Mutating a nanobody against a cytidyltransferase-like protein

The target is a cytidyltransferase-like domain-containing protein from Alphaproteobacteria: MDNLVLVSGGFDPLHSGHIALINEAAKHGEVIVLLNSDNWLRNKKGKEFLSFKERKIIMNSIKKVIDVIGFDDTDKTCIDGIKKTIKKYPDRVIKFANGGDRNNNTTPEVTFCLKNNVENLWGIGGDFKMNSSSWILENWTKIKGKVS

The starting nanobody, numbered sequentially like the target, is: QVQLQESGGGLVQAGGSLRLSCAASGRTSSILASGWFRKAPGKEREFVAAIDQASGKIYYADSVKGRFAFSRDNAKNTVYLQMNSLKPEDTAVYYCVAMMPDPSSGNPFDFDDYWGQGTQVTVSS

This is the structural model for those sequences.
């Protein structure tokens, strides 16, 4: 019996921290990535580093990831992605991964999951420390944004 | 959420110096990194310098290394960019940027960049 574990995000650009997060999620079942749109990334950081098409190909190449689902994130949530997963895998137990420091955080996704029998997993990536993480700033040093 | 206010821009002759400041207010304890980007007419926005808030490690673009110096005052929630040996090519609007966690995301690697309004630096020949 294989649970499904949903991990949402932009994954742009992919780095070893993302791989560690996916491997941690994979301890709880087969990982499905809910992949955010280019527009969502533009709103967060001005310009995506890689297009949705490129990011989807890359994420599908990760050994632990069994599916990558794009979704409508105009409401700034991944609820549409969770809905699409439920529809696509109606006979599977689905769990939603929440970041490490959100033990009892209430977001629209958490509320949606409670109402729809999707278990919220807590602490996914929470033990992962960022205290010597140069990959965040390497992304900044290499990003060239366009200002119109 | 943070608010960033740049100051210290202006007109200077080539070879001169300016010091930019960026004061942060709001949820400043959540800042993961602070930095400077610049936008010149007809060019893409480019990275200038940044600091990792936790480690204190400072990064510079190659084009400014040795001429620009980044510093911070944690008590004032302010970062500085000392710009020496300025060249006409340094003419740009300089933006302060703060990287913060996205509190609405379950993914700890989804970050938001917050930008100041920019300050103009003009280097005359």
């Amino acid at each position: 019996m294989d649970n499904l574990v949903l991990v949402s995000g932009g994954f742009d650009p992919l780095h070893s921290g993302h791989i560690a997060l996916i491997n941690e999620a994979a301890k709880h079942g087969e990982v499905i990535v809910l992949l955010n749109s280019d527009n969502w990334l533009r709103n967060k950081k001005g310009k995506e580093f890689l297009s949705f098409k490129e990011r989807k190909i890359i994420m599908n190449s990760i050994k632990k990831v069994i599916d990558v689902i794009g979704f409508d994130d105009t409401d700034k949530t991944c609820i549409d992605g969770i809905k699409k997963t439920i529809k696509k895998y109606p006979d599977r137990v689905i769990k939603f991964a929440n970041g490490g420091d959100r033990n009892n955080n209430t977001t629209p996704e958490v509320t949606f999951c409670l109402k729809n029998n999707v278990e919220n997993l807590w602490g996914i990536g929470g033990d992962f420390k960022m205290n010597s993480s140069s990959w965040i700033l390497e992304n900044w040093t290499k990003i060239k944004g366009k200002v119109s | 959420q943070v608010q960033l206010q740049e100051s210290g821009g202006g007109l200077v002759q080539a070879g001169g110096s300016l010091r930019l400041s960026c004061a942060a207010s709001g949820r400043t304890s959540s800042i993961l990194a602070s930095g400077w980007f610049r936008k010149a007419p007809g060019k893409e926005r480019e990275f200038v310098a940044a600091i990792d808030q936790a480690s204190g490690k400072i990064y510079y673009a190659d084009s400014v290394k040795g001429r620009f110096a980044f510093s911070r005052d944690n008590a004032k929630n302010t970062v500085y960019l000392q710009m020496n040996s300025l060249k006409p090519e340094d003419t740009a609007v300089y933006y302060c940027v703060a990287m913060m966690p996205d509190p609405s995301s379950g993914n700890p690697f989804d970050f938001d960049d917050y930008w100041g309004q920019g300050t103009q630096v003009t280097v005359s020949s």

All structures and binding changes here are computed predictions, unconfirmed by experiment.

What happens when the nanobody takes A33P, S34I, P108I and D113N together? Its A33 rests against target L137 and W140, S34 grazes W140, P108 meets target L21 and G99, and D113 hydrogen-bonds with target K44 and W140.

Prediction: A large loss, with no reliable model of the complex. No single mutation can be blamed, and the starting design remains the incumbent, the best so far.

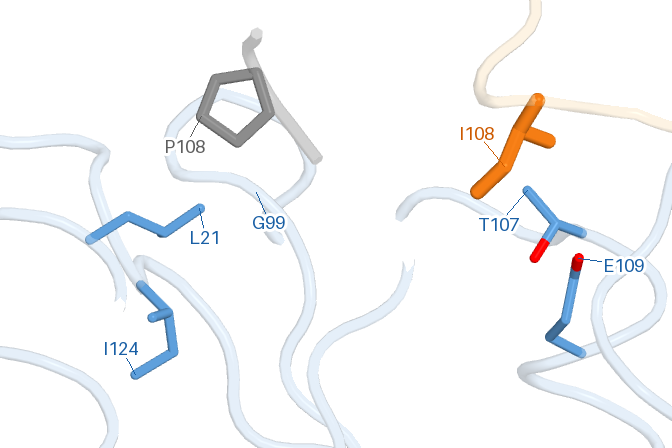
P108I overlaid on the earlier pose near target L21 and G99, with the old side chain gray, the new one orange and target residues blue. These views use one predicted model apiece and draw its polar contacts as dashes; the text follows the consensus of the predictions, so the two can differ.

How does D110H fare? In the binder's CDR3 loop, D110 hydrogen-bonds to the backbone of target G10 and lies against W40.

Prediction: The mutation is predicted to be very damaging, and its pose is uncertain. A bulkier, mostly neutral ring probably cannot replace the small carboxylate against this backbone.

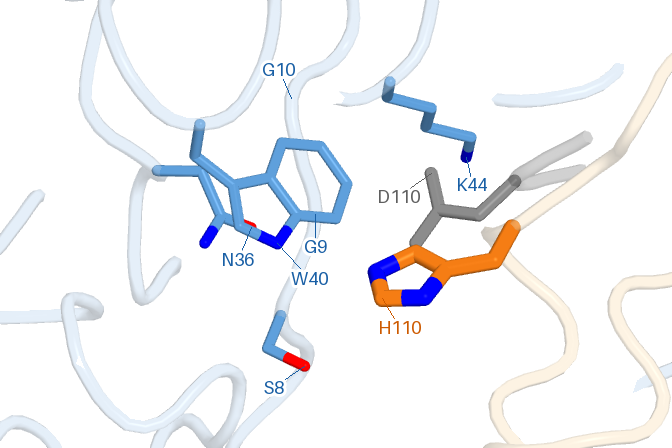
D110H beside target G10, W40 and K44.

What does D52S do in CDR2, where the aspartate touches target L137?

Prediction: Predicted binding is reduced, with no dependable pose. Serine may offer the neighboring leucine too little surface.

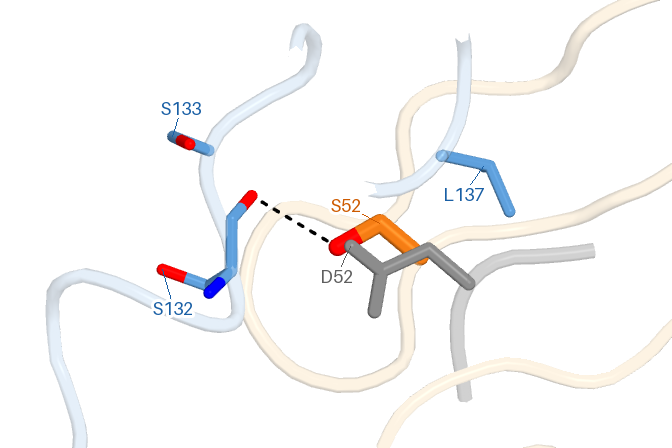
D52S near target S133 and L137.

What about D52I, at the same contact with target L137?

Prediction: It is predicted to be tolerated, without displacing the incumbent. Isoleucine contacts target S133, I136 and L137, and binder Y59 gains a hydrogen bond to S133. Binder A33 loses L137 and F111 loses I136, however, which may cancel the benefit.

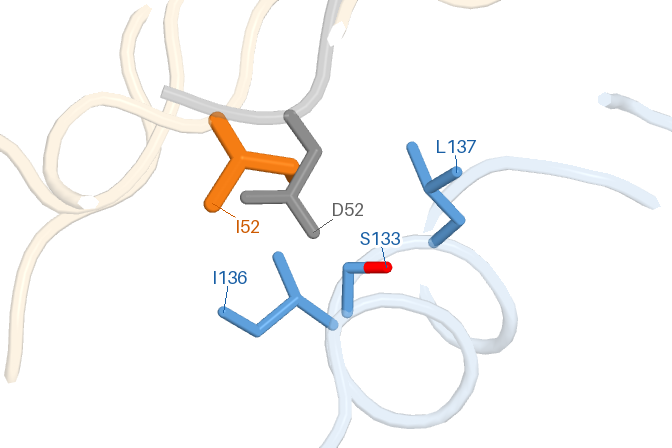
I52 with target S133, I136 and L137.

How does G106D affect CDR3, where the glycine forms a backbone hydrogen bond with target G99?

Prediction: The candidate shows a large predicted loss and cannot be placed with confidence. This enclosed spot may have no room for a charged group of that size.

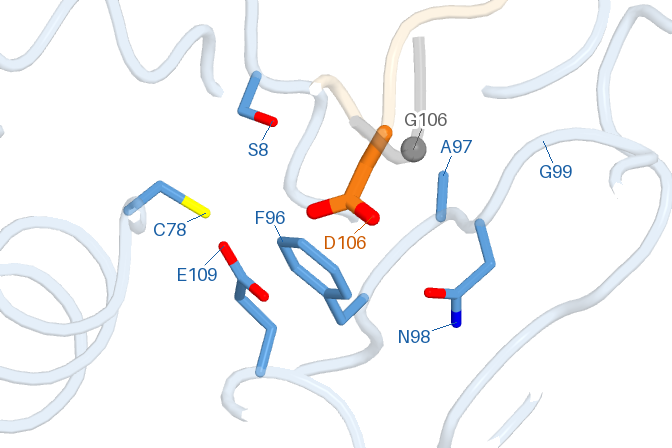
G106D among target S8, A97 and G99.

What follows from F109Q? The CDR3 phenylalanine nestles among target H15, G17, H18, L21, F128 and W135.

Prediction: A loss, without a trustworthy pose. A flexible, polar glutamine is probably a poor substitute for a flat ring in this aromatic pocket.

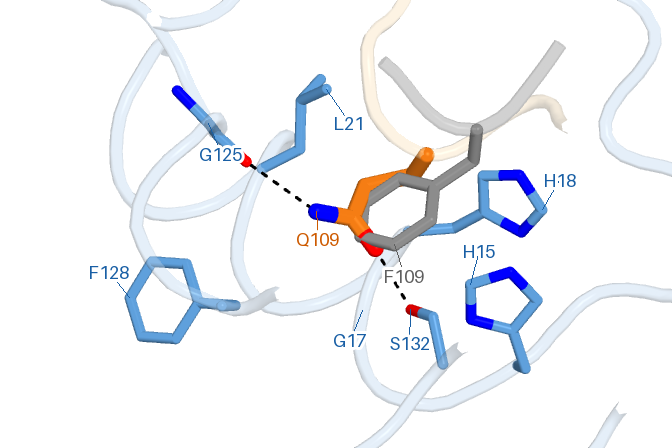
F109Q near target H15, H18, L21 and F128.

What is the effect of D102S, at a CDR3 aspartate that forms a salt bridge with target K44?

Prediction: Predicted binding is reduced and the pose is unresolved. Neutral serine cannot keep the salt bridge, which likely explains the loss.

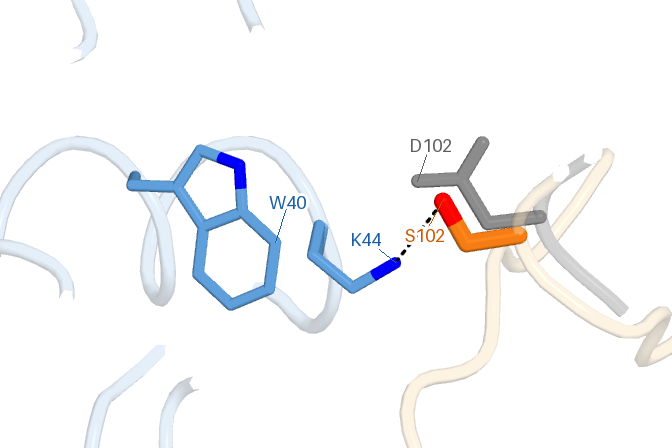
D102S beside target W40 and K44.

How does F111Q do, given that this CDR3 ring leans on target I136?

Prediction: It is predicted to be damaging, and no clear pose emerges. The position seems to prefer a nonpolar side chain.

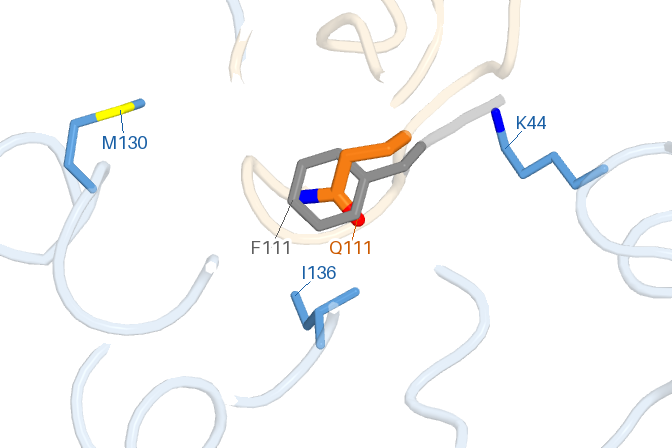
F111Q near target M130 and I136.

What comes of combining A33I, S105D, D112T and D113W? Binder A33 touches target L137 and W140, S105 has no lasting contact, D112 forms a salt bridge with target K44, and D113 hydrogen-bonds with K44 and W140.

Prediction: Predicted binding is sharply reduced, with no credible pose. Losing two negative charges near K44 could contribute, as could crowding around W140, but the effects cannot be separated.

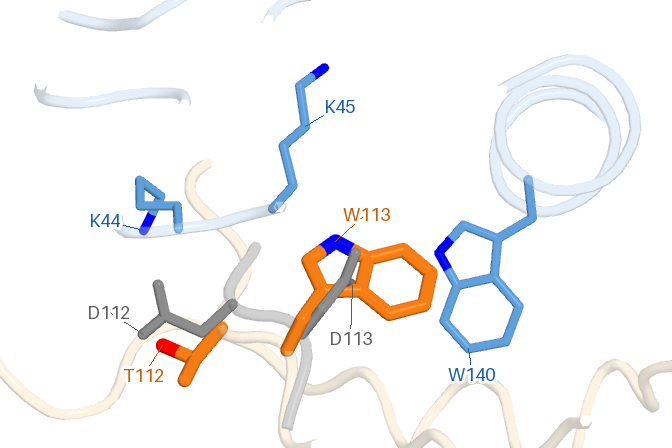
D113W and D112T overlaid on the earlier pose beside target K44, K45 and W140.

What does D52L do to the CDR2 contact with target L137?

Prediction: A gain, and this candidate becomes the incumbent. Leucine packs against target I136 as well as L137, plausibly suiting these nonpolar helix residues better than a charged aspartate does. Since isoleucine brings no predicted gain, shape appears to matter along with hydrophobicity.

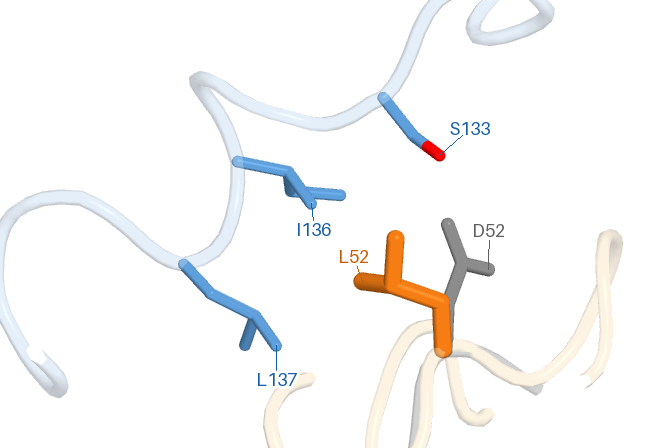
L52 with target S133, I136 and L137.

What happens on adding I58T, G106S, N107D and F111L? In the incumbent, I58 makes no consistent contact, G106 and N107 hydrogen-bond to the backbones of target G99 and S8 respectively, and F111 rests on target M130 and I136.

Prediction: Predicted binding is improved, and all four mutations are carried forward. The pose shifts. Binder S106 lies along target V7 and S8 and hydrogen-bonds with S8 and the A97 backbone. Binder D107 bonds to target H18 and the backbones of S8 and F11, while L111 meets target W135 and T58 stays out of contact.

Nearby, binder S104 and S105 gain hydrogen bonds to target E109 and S8. Binder A33 and L52 lose target L137, and binder P108 largely leaves L21. The richer polar network may outweigh the lost packing, though no mutation can be credited alone. Serine evidently fits at 106 in this setting, so that position does not require glycine.

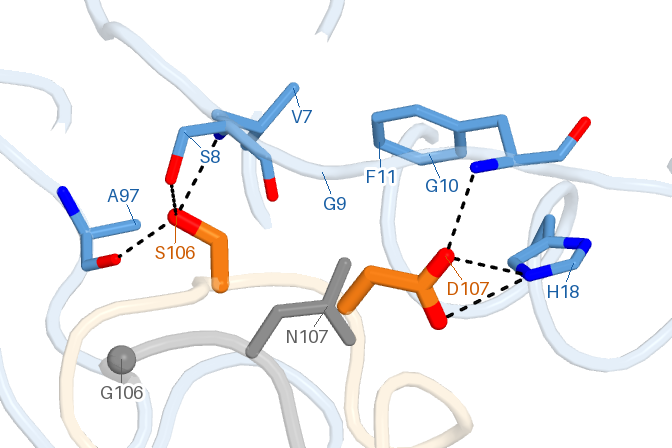
G106S and N107D with target V7, S8, F11, H18 and A97.

How does S104Y fare, where the binder's serine hydrogen-bonds to target E109?

Prediction: The predicted loss is large. Tyrosine settles against the target's P108 and gives up the E109 bond, and binder F109 loses target M130. A new contact between binder F37 and target K144 apparently does not compensate.

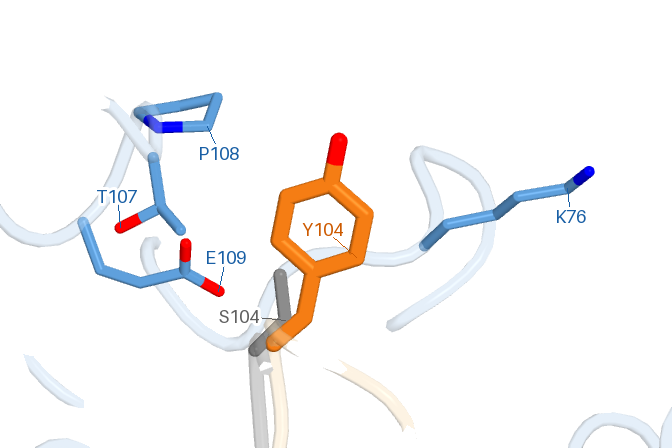
S104Y near target T107, P108 and E109.

What does D110Y do at the aspartate that touches target W40 and bonds to the G10 backbone?

Prediction: It is predicted to be severely damaging. Tyrosine reaches target G10, W40, L41, K44 and K45 and bonds to the D12 backbone, but the G10 hydrogen bond is gone. As with histidine, the likely cost is the well-placed carboxylate, which broader contact does not replace.

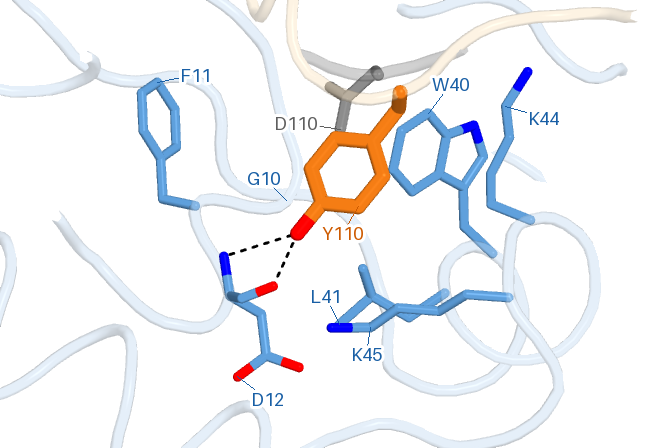
Y110 among target G10, D12, W40, L41, K44 and K45.

What about S104Y, D107F, P108W and L111F together? Binder S104 bonds to target E109, D107 bonds to target S8, F11 and H18, P108 brushes target L21, and L111 touches target W135.

Prediction: A large loss, with no convincing pose. Four aromatic replacements may overcrowd the loop and strip its hydrogen bonds. S104Y is predicted to be very damaging alone, so little can be concluded about the other three.

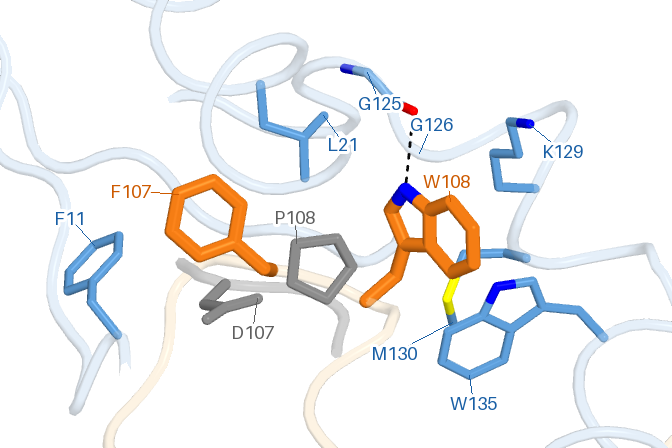
D107F and P108W near target F11, L21, M130 and W135.

How does M99R change things at the start of CDR3, where methionine lies against target I136 and W140?

Prediction: The mutation is predicted to be advantageous and joins the incumbent. Arginine keeps the W140 contact and hydrogen-bonds to the backbones of target I136 and E138. Its long stem can pack as methionine does, while its charged tip probably satisfies carbonyls at the end of the helix. Binder F47 also gains contact with W140, and A50 and L52 with L137.

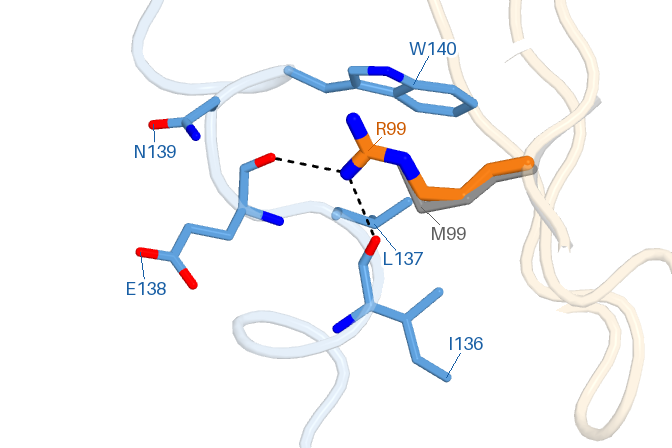
R99 with target I136, E138 and W140.

What is the effect of F109Y, with the binder's ring now among target H15, G17, H18, F128 and W135?

Prediction: Predicted binding is essentially unchanged, and phenylalanine stays. Tyrosine keeps most of the pocket contacts, trading target F128 for M130, while binder R27 loses target N104. Taken with the glutamine result, this suggests that the ring matters and the hydroxyl adds little.

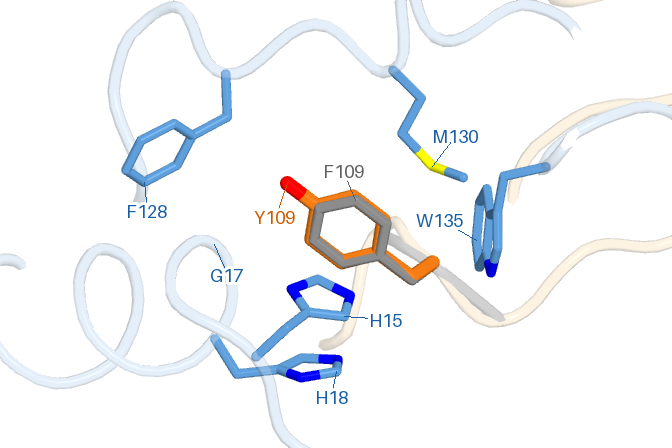
F109Y among target H15, H18, F128, M130 and W135.

What does L111A do, when the leucine only skims target K44 and I136?

Prediction: A loss, so leucine is retained. Alanine just grazes K44. Binder R99 and F109 pick up packing against I136, but D107 loses target F11 and F109 loses target F128. Leucine's nonpolar bulk may support the loop's shape despite its sparse direct contact.

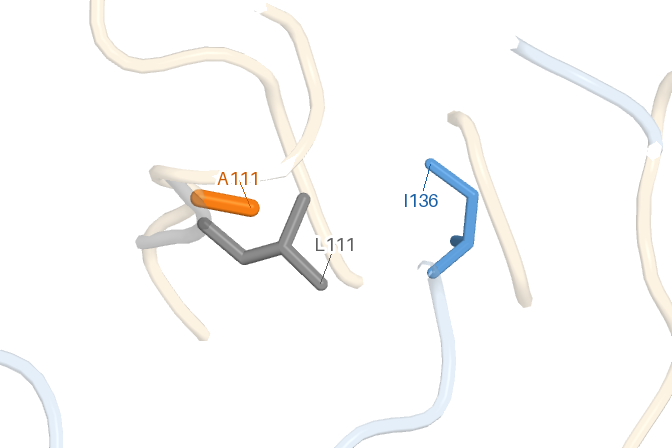
L111A beside target I136.

How does D110Y fare with R99 in place? The aspartate still touches target W40 and bonds to the G10 backbone.

Prediction: Predicted binding is again greatly reduced. Tyrosine makes the same contacts as before and forfeits the G10 bond, and binder D107 loses its packing on target F11. The preference for aspartate holds in this background too.

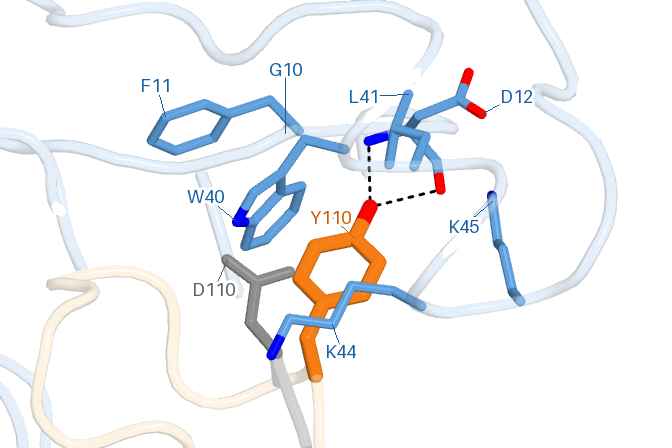
D110Y with target G10, D12, W40 and K44.

The best design overall carries D52L, I58T, M99R, G106S, N107D and F111L. It shows a large predicted gain over the start, with an interface modelled at moderate confidence. Its sequence is: QVQLQESGGGLVQAGGSLRLSCAASGRTSSILASGWFRKAPGKEREFVAAILQASGKTYYADSVKGRFAFSRDNAKNTVYLQMNSLKPEDTAVYYCVARMPDPSSSDPFDLDDYWGQGTQVTVSS

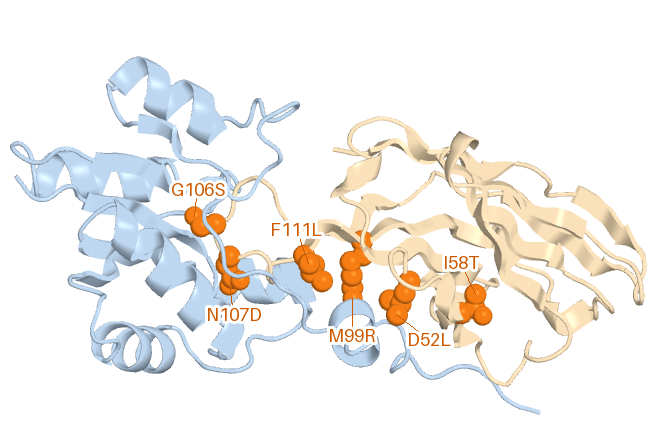
The final complex, with the target pale blue, the binder pale orange and side chains that differ from the start as orange spheres.

The predictions favor a CDR3 that threads compact polar residues along the target's V7 to F11 stretch. Binder S106 and D107, introduced as part of a group, hydrogen-bond there, with S104 reaching target E109 and D110 holding the G10 backbone. They also favor an aromatic ring at binder 109 for the pocket of target H15, H18, F128 and W135, nonpolar bulk at 111, and aspartate at 102 facing target K44. Binder D112 pairs with that lysine too, although it is never tested alone.

At target I136 to W140, the predictions favor leucine at binder 52 and arginine at 99, with A33, F37, F47, A50, V97 and D113 surrounding the tryptophan. They argue against tyrosine at 104, histidine or tyrosine at 110, aspartate at 106, glutamine at 109 or 111, and shrinking 52, 102 or 111 to the very small side chains tried.